# A helical minibinder for a Rhodococcus prohead protease

The binder covers a surface made of two helical stretches and several loops, where exposed hydrophobic side chains lie among glycines and arginines. This surface belongs to a prohead serine protease domain-containing protein from Rhodococcus, possibly represented here by a single domain.

Target sequence: MATKPALTRSFDVPFEVRSTEDDGDGLTIEGYATVFDTDTEIHSYEGHFIERIAKSAYPKNAKFPQMQFNHGRDVRVGAVPIGAYTEVRPDDHGLFVRGRLFDNDLVLPVRQAIAGGGITGMSITMNVLRDTWQNSRGKYLTLQEVETALYHPNGDPIRRTITSLSVSECGPVVRPAYATTSVGVRSNAPRTLSISAARRQLQLIDLGR

The starting binder has 72 residues in two helices: SEEAKQALIKQLERQLKINEKVYEKLSSMLEKAKKESGKYSETYKSLLEMLMEEREEDAKEYEEILEQVKAL

In silico complex, binder last:
Amino acid sequence: MATKPALTRSFDVPFEVRSTEDDGDGLTIEGYATVFDTDTEIHSYEGHFIERIAKSAYPKNAKFPQMQFNHGRDVRVGAVPIGAYTEVRPDDHGLFVRGRLFDNDLVLPVRQAIAGGGITGMSITMNVLRDTWQNSRGKYLTLQEVETALYHPNGDPIRRTITSLSVSECGPVVRPAYATTSVGVRSNAPRTLSISAARRQLQLIDLGR
Amino acid sequence: SEEAKQALIKQLERQLKINEKVYEKLSSMLEKAKKESGKYSETYKSLLEMLMEEREEDAKEYEEILEQVKAL
Repeated sequence: MATKPALTRSFDVPFEVRSTEDDGDGLTIEGYATVFDTDTEIHSYEGHFIERIAKSAYPKNAKFPQMQFNHGRDVRVGAVPIGAYTEVRPDDHGLFVRGRLFDNDLVLPVRQAIAGGGITGMSITMNVLRDTWQNSRGKYLTLQEVETALYHPNGDPIRRTITSLSVSECGPVVRPAYATTSVGVRSNAPRTLSISAARRQLQLIDLGR
Repeated sequence: SEEAKQALIKQLERQLKINEKVYEKLSSMLEKAKKESGKYSETYKSLLEMLMEEREEDAKEYEEILEQVKAL
């Protein structure tokens, strides 16, 4: 099984973000930056495929990621870090993060929006260091087979499992993506449905006619 | 296939409800920021307006997909 060299890319991945006021000033945020072992439908320049992140993918001695608003692309706040992480810890659910927002005039509007519940989603920028690919029947694919399937799709997307990654940036976003599994609703967790996942499900239903 | 169609419809309707709740919260936050002039910056109000616009755009997309799946 061949793995590709590390690539920098950004995902909007499902998570819950809770703002906690440990000291009453609204500076602490925490939640899950991504979830593990959960299918996410990807529509990107790389193609259309199903992706999941193995629990073991996050390295033990990883540097904490930068905390940016909207991946640093918001013209009002820019690319300057808006806070710092104090805890980044993988668990059975996903990558738990906790951090402190800076208390300055640049970050204040973002803090106010989070505290009021107007910004509830987070996203990560990660480099995929190792992965495996399978078709829908579980066959592991060679690099050539992956390239063929991504550039000549046949309506049955291939599946990527990320087994090693690094996270360079993680932070609140304007338009968080929420993933659903390809097998439906998990019994004990509320799910959201991204626009891209919804369009994919529509296409599958239409093709199945 | 009919089961998949109904499941998608249910998911879309749930997502539209969630989206509406978020929009209502943003609207309430913006109203408060306008009434408490001086306590909230123009940058904050602009950010809220952008967030509301994103929710409106998302709602339109979900509604379009919902109409399409119902037509199948």

Nothing here is measured: all structures and effects on binding are model predictions. Each mutant is built from, and compared with, the parent sequence, meaning the best design so far.

## Helix 2 and the connecting loop

Binding is evaluated for L48Q, which is predicted to hurt it greatly. The binder's L48 has no consistent target contact, yet the mutant cannot be placed reliably. The contacts do not explain this; the leucine may support the binder's own fold.

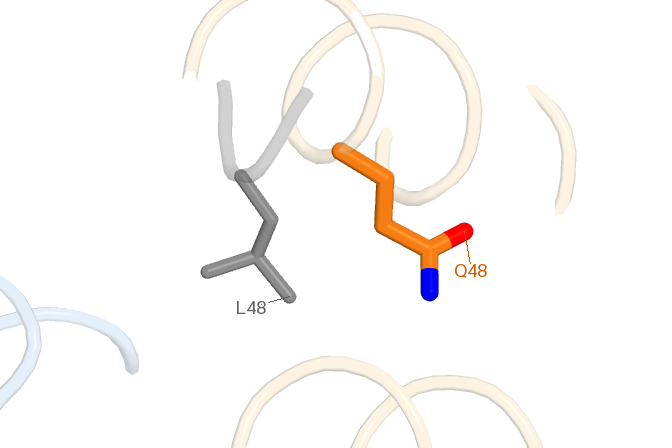
L48Q overlaid on the parent pose, with the old side chain gray and the new one orange; target residues, blue in the close-ups, are too distant to appear here. In every panel, a dashed line is a polar contact in that particular model; the description keeps to bonds found in a majority of the models.

The binder bearing V69A is predicted to perform like the parent sequence, which is kept. V69 rests against the target's L202, whereas alanine only grazes it. That contact seems dispensable, perhaps because other binder residues also cover L202.

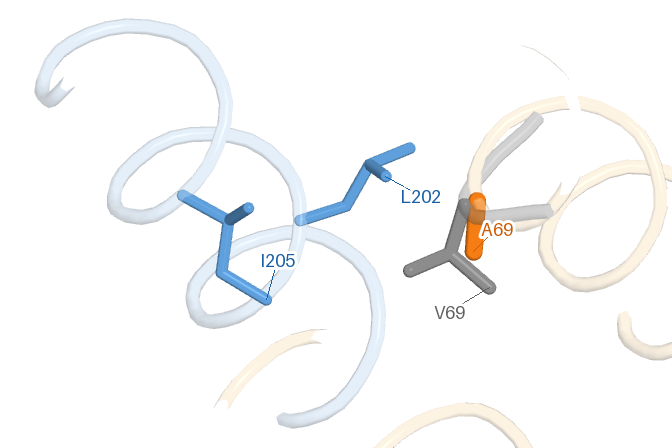
V69A beside target L202 and I205.

Carrying S46A, L47I and E61D, the modelled complex appears more stable, and this mutant becomes the parent sequence. A46 replaces a hydrogen bond to the target's R76 with nonpolar contact. L47 meets target F69, while I47 also reaches P109, V110 and I119. D61 preserves the contact with target I195 and the salt bridge to R199. Broader hydrophobic packing may help, but no substitution is tested alone.

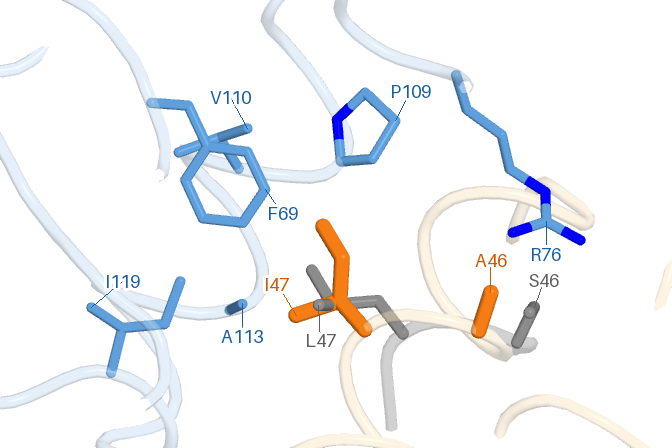
L47I and S46A with target F69, R76, P109, V110, A113 and I119.

In the K39M, D58G and I65L mutant, predicted recognition of the target is poorer. M39 gains a backbone hydrogen bond to target Q112, but G58 gives up the salt bridge to R175. L65 trades target A198 and L202 for I195, and the binder's D61 loses its bridge to R199. Lost charge pairing, altered packing and a helix-weakening glycine could all contribute.

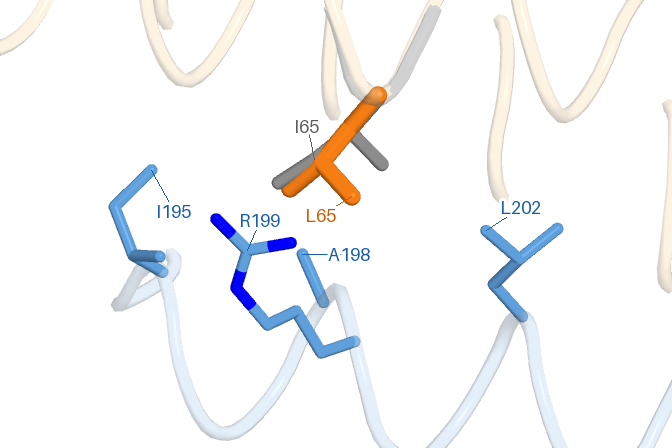
I65L among target I195, A198, R199 and L202.

Versus the parent sequence, the Y44T and R55M mutant is predicted to bind better, and both substitutions are carried forward. Y44 lies against target P109, Q112 and A113, while the smaller threonine only brushes D105, L106 and P109. M55 meets target G118 and removes a positive charge near R175. The binder also shifts, bringing its Q15 and I18 to target G117 and its V22 to A113. Reduced bulk and relief of repulsion are both plausible causes.

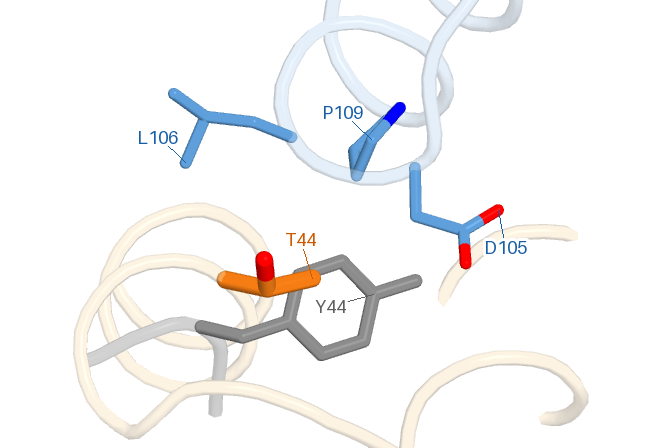
Y44T near target D105, L106 and P109, with the old binder overlaid on the new pose.

## Contacts across both helices

Evaluated next, M29I is predicted to hurt binding severely. Since the shift, M29 in binder helix 1 rests on target L108 and P109. Isoleucine yields no dependable pose, possibly because its branched side chain lacks methionine's reach and flexibility.

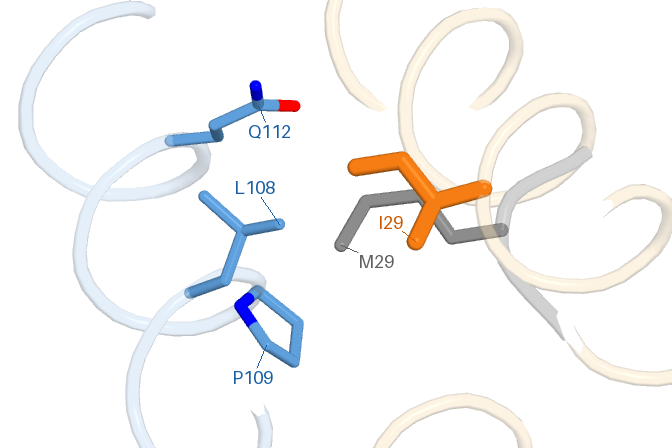
M29I with target L108, P109 and Q112.

The binder bearing E54D is predicted to underperform the parent sequence by a wide margin. E54 in helix 2 lies against target V174, and the aspartate mutant has no settled placement. Since the charge is unchanged, the likely issue is glutamate's extra methylene, which provides nonpolar reach and suits a helix better.

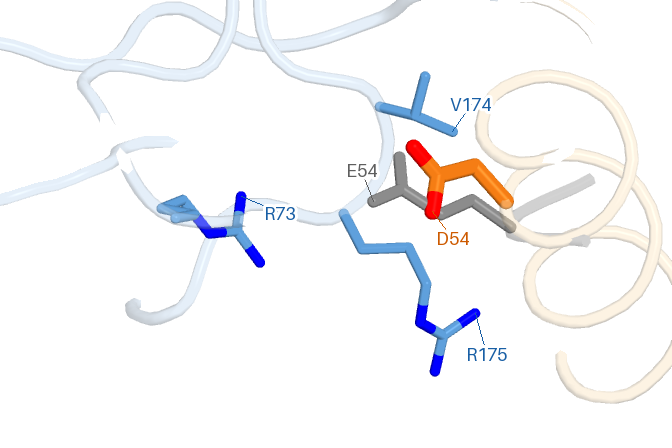
E54D overlaid on the parent pose near target R73, V174 and R175.

Carrying A7S, the modelled complex appears as stable as before, and the substitution is not adopted. Neither side chain at this helix 1 position steadily touches the target. Elsewhere, the binder's Q11 gains a hydrogen bond to target Q201 and its L72 loses contact with L202, with no evident net effect.

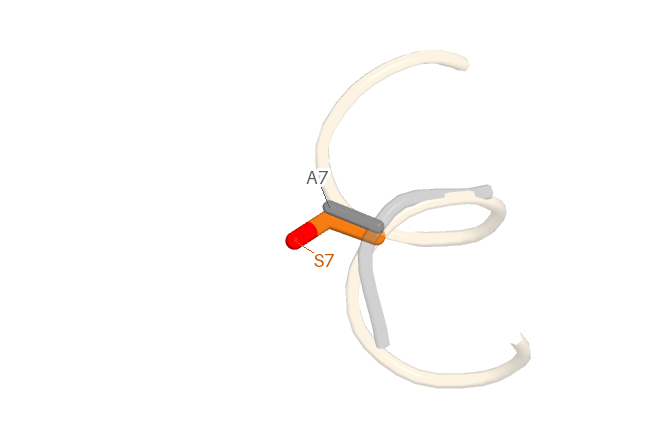
A7S, with no target residue close enough to be drawn.

In the N19E mutant, predicted recognition is far poorer. N19 in helix 1 just skims the target's G117 and G118, and with glutamate the model finds no convincing complex. A glycine loop offers mainly backbone, so a longer, charged side chain may lack both room and a partner.

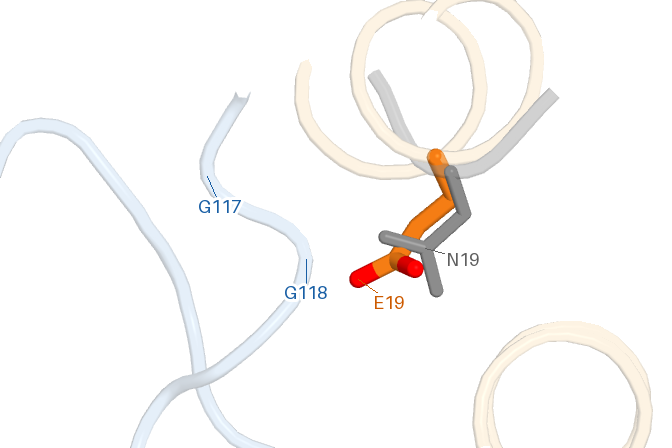
N19E overlaid on the parent pose beside target G117 and G118.

## Helix 2 and the C-terminal end

Versus the parent sequence, the I47M, M50F and M55R mutant is predicted to bind much worse. In the parent, I47 sits against target V77, V80 and L106, M50 against F69, N70, D74 and V77, and M55 against G118. The mutant's placement is uncertain. Reshaping the hydrophobic side chains could spoil their fit, and arginine may restore repulsion from target R175, but these effects cannot be separated.

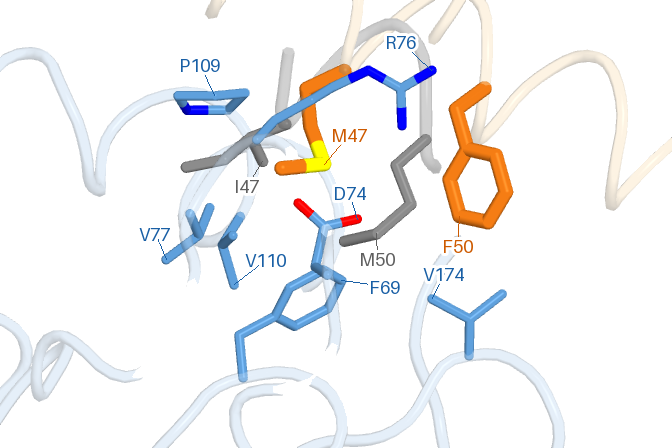
I47M and M50F with target F69, D74, R76, V77, P109, V110 and V174.

Evaluated together, T44H, I65E and L72Y are predicted to hurt binding badly. No reliable pose emerges. The substitutions enlarge the residue near target L106, put a charge where I65 covers I195, A198, R199 and L202, and replace the terminal leucine with a bulkier ring. Burying glutamate on a largely nonpolar helix face is one possible cost.

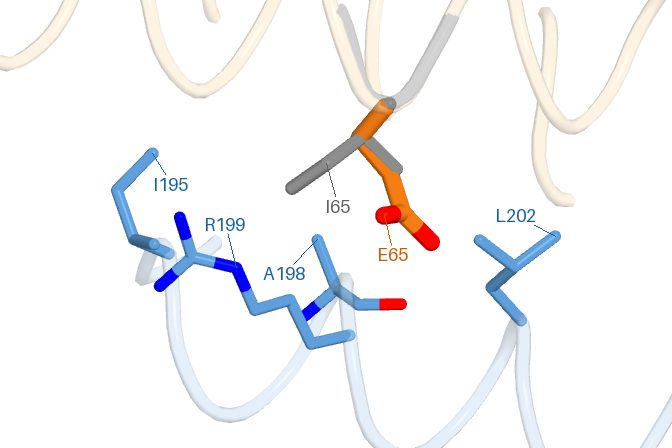
I65E overlaid on the parent pose among target I195, A198, R199 and L202.

The binder bearing D61W is predicted to fall far short of the parent sequence. D61 forms salt bridges with target R175 and R199 and touches I195, while the tryptophan mutant cannot be positioned with confidence. Earlier designs accommodate glutamate here, which suggests that the site wants an acid rather than a large neutral ring.

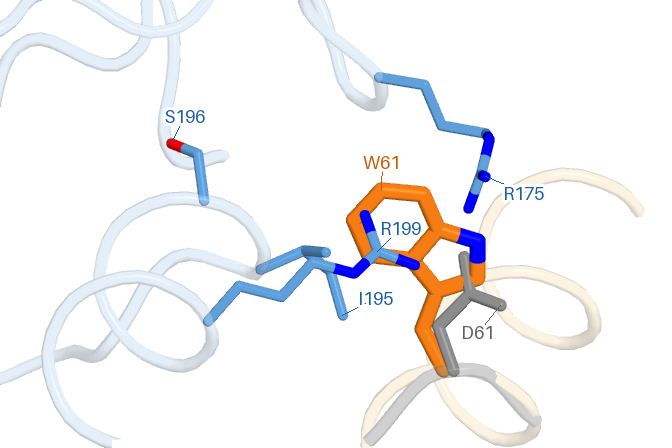
D61W overlaid on the parent pose with target R175, I195, S196 and R199.

Carrying L72Q, the modelled complex appears less stable. The binder's terminal leucine lies against target L202, I205, D206 and R209. Glutamine keeps L202 and hydrogen-bonds to D206 but leaves I205 and R209, so the polar bond apparently fails to repay the lost packing.

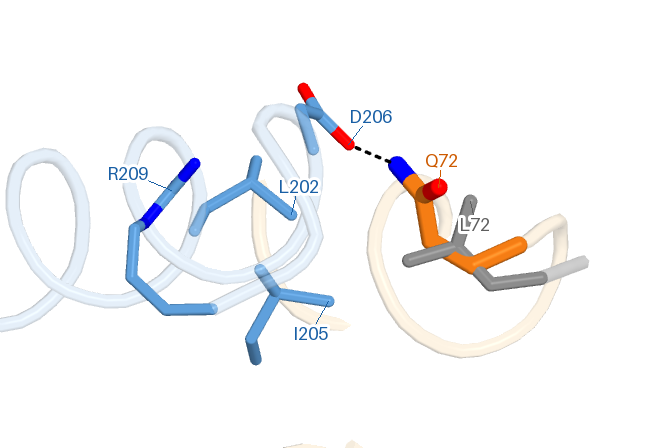
L72Q beside target L202, I205, D206 and R209.

In the E53K mutant, predicted recognition is poorer. The binder's E53 pairs with target R76, whereas lysine finds no lasting partner. Its neighbor E54 gains a salt bridge to target R175, but this seems insufficient to offset reversing the charge beside an arginine.

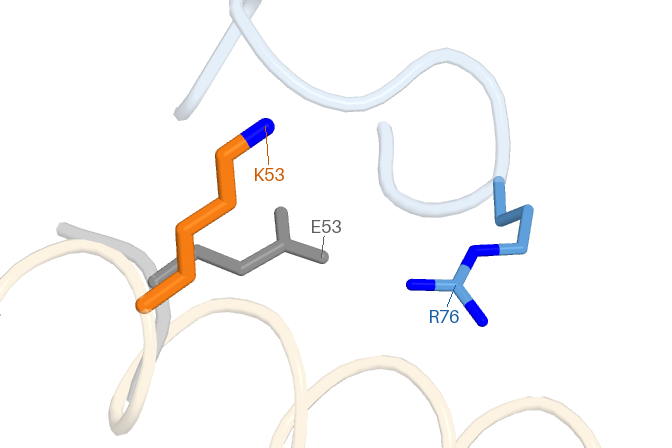
E53K near target R76.

## The N-terminal end and the L106 patch

Versus the parent sequence, A4Y is predicted to bind better and is carried forward. Both alanine and tyrosine contact the target's I205, but the ring can probably cover more of it. The binder's T44 and A46 also settle against target L106 and R76, respectively, so the benefit may not be purely local.

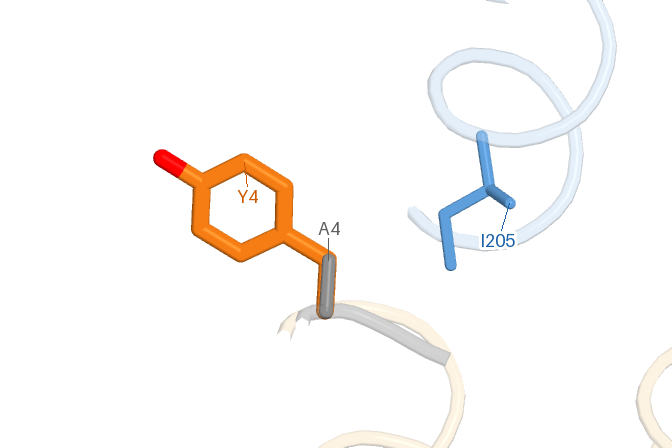
A4Y beside target I205.

Evaluated as a pair, A7S and T43K are predicted to hurt binding greatly. The mutant has no trustworthy pose. In the parent, A7 makes no steady contact and T43 rests on target L106. Because A7S alone is neutral in an earlier parent, the likelier cause is placing a long, charged lysine against that leucine.

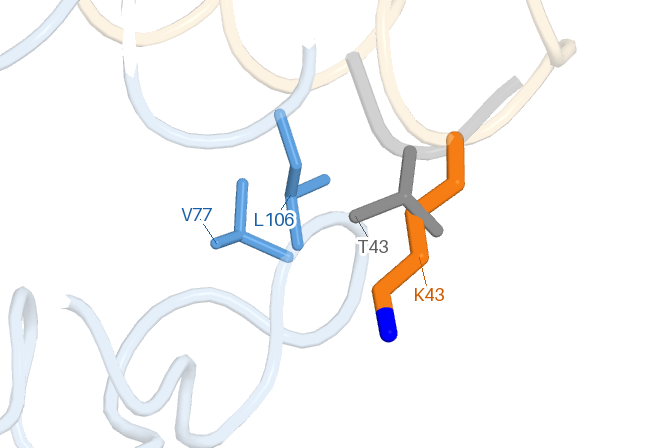
T43K overlaid on the parent pose near target V77 and L106.

## What the target wants from a binder

The best design carries A4Y, Y44T, S46A, L47I, R55M and E61D. It has a confidently modelled interface and is predicted to bind far better than the starting binder.

Its sequence is: SEEYKQALIKQLERQLKINEKVYEKLSSMLEKAKKESGKYSETTKAILEMLMEEMEEDAKDYEEILEQVKAL

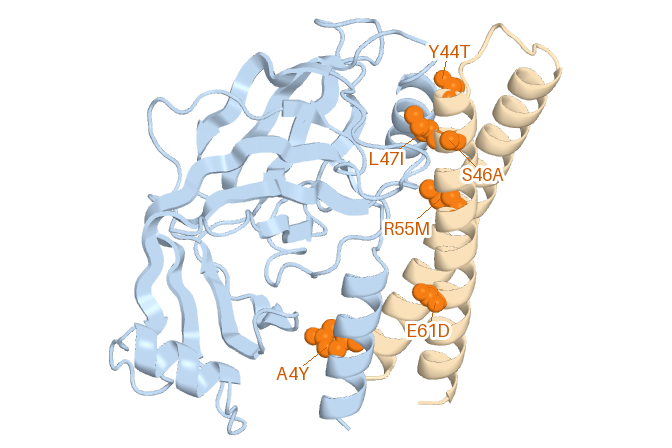
The final complex, with the target pale blue, the binder pale orange and side chains that differ from the start as orange spheres.

The predictions favor nonpolar coverage of two regions. The binder's Y4, L8, L12, Y62, I65 and L72 cover the target stretch from L193 to I205, where Q15 and Y62 also hydrogen-bond to the L193 backbone. The binder's M29, I47, L48, M50 and L51 cover the patch around target F69, V77 and P109, with small threonines at 43 and 44 against L106.

They also favor acids at binder positions 53, 58 and 61, facing target R76, R175 and R199, and a full-length glutamate at 54 against V174. Neutral N19 and M55 suit the target's glycine loop, while binder positions 7 and 69 tolerate the small side chains tried.

The computed results argue against positive charge near the target's arginines, a bulky ring at 61, and charged or polar replacements at 19, 43, 48 and 72. Even conservative substitutions such as M29I and E54D are disfavored, so length and shape appear to matter alongside chemical class.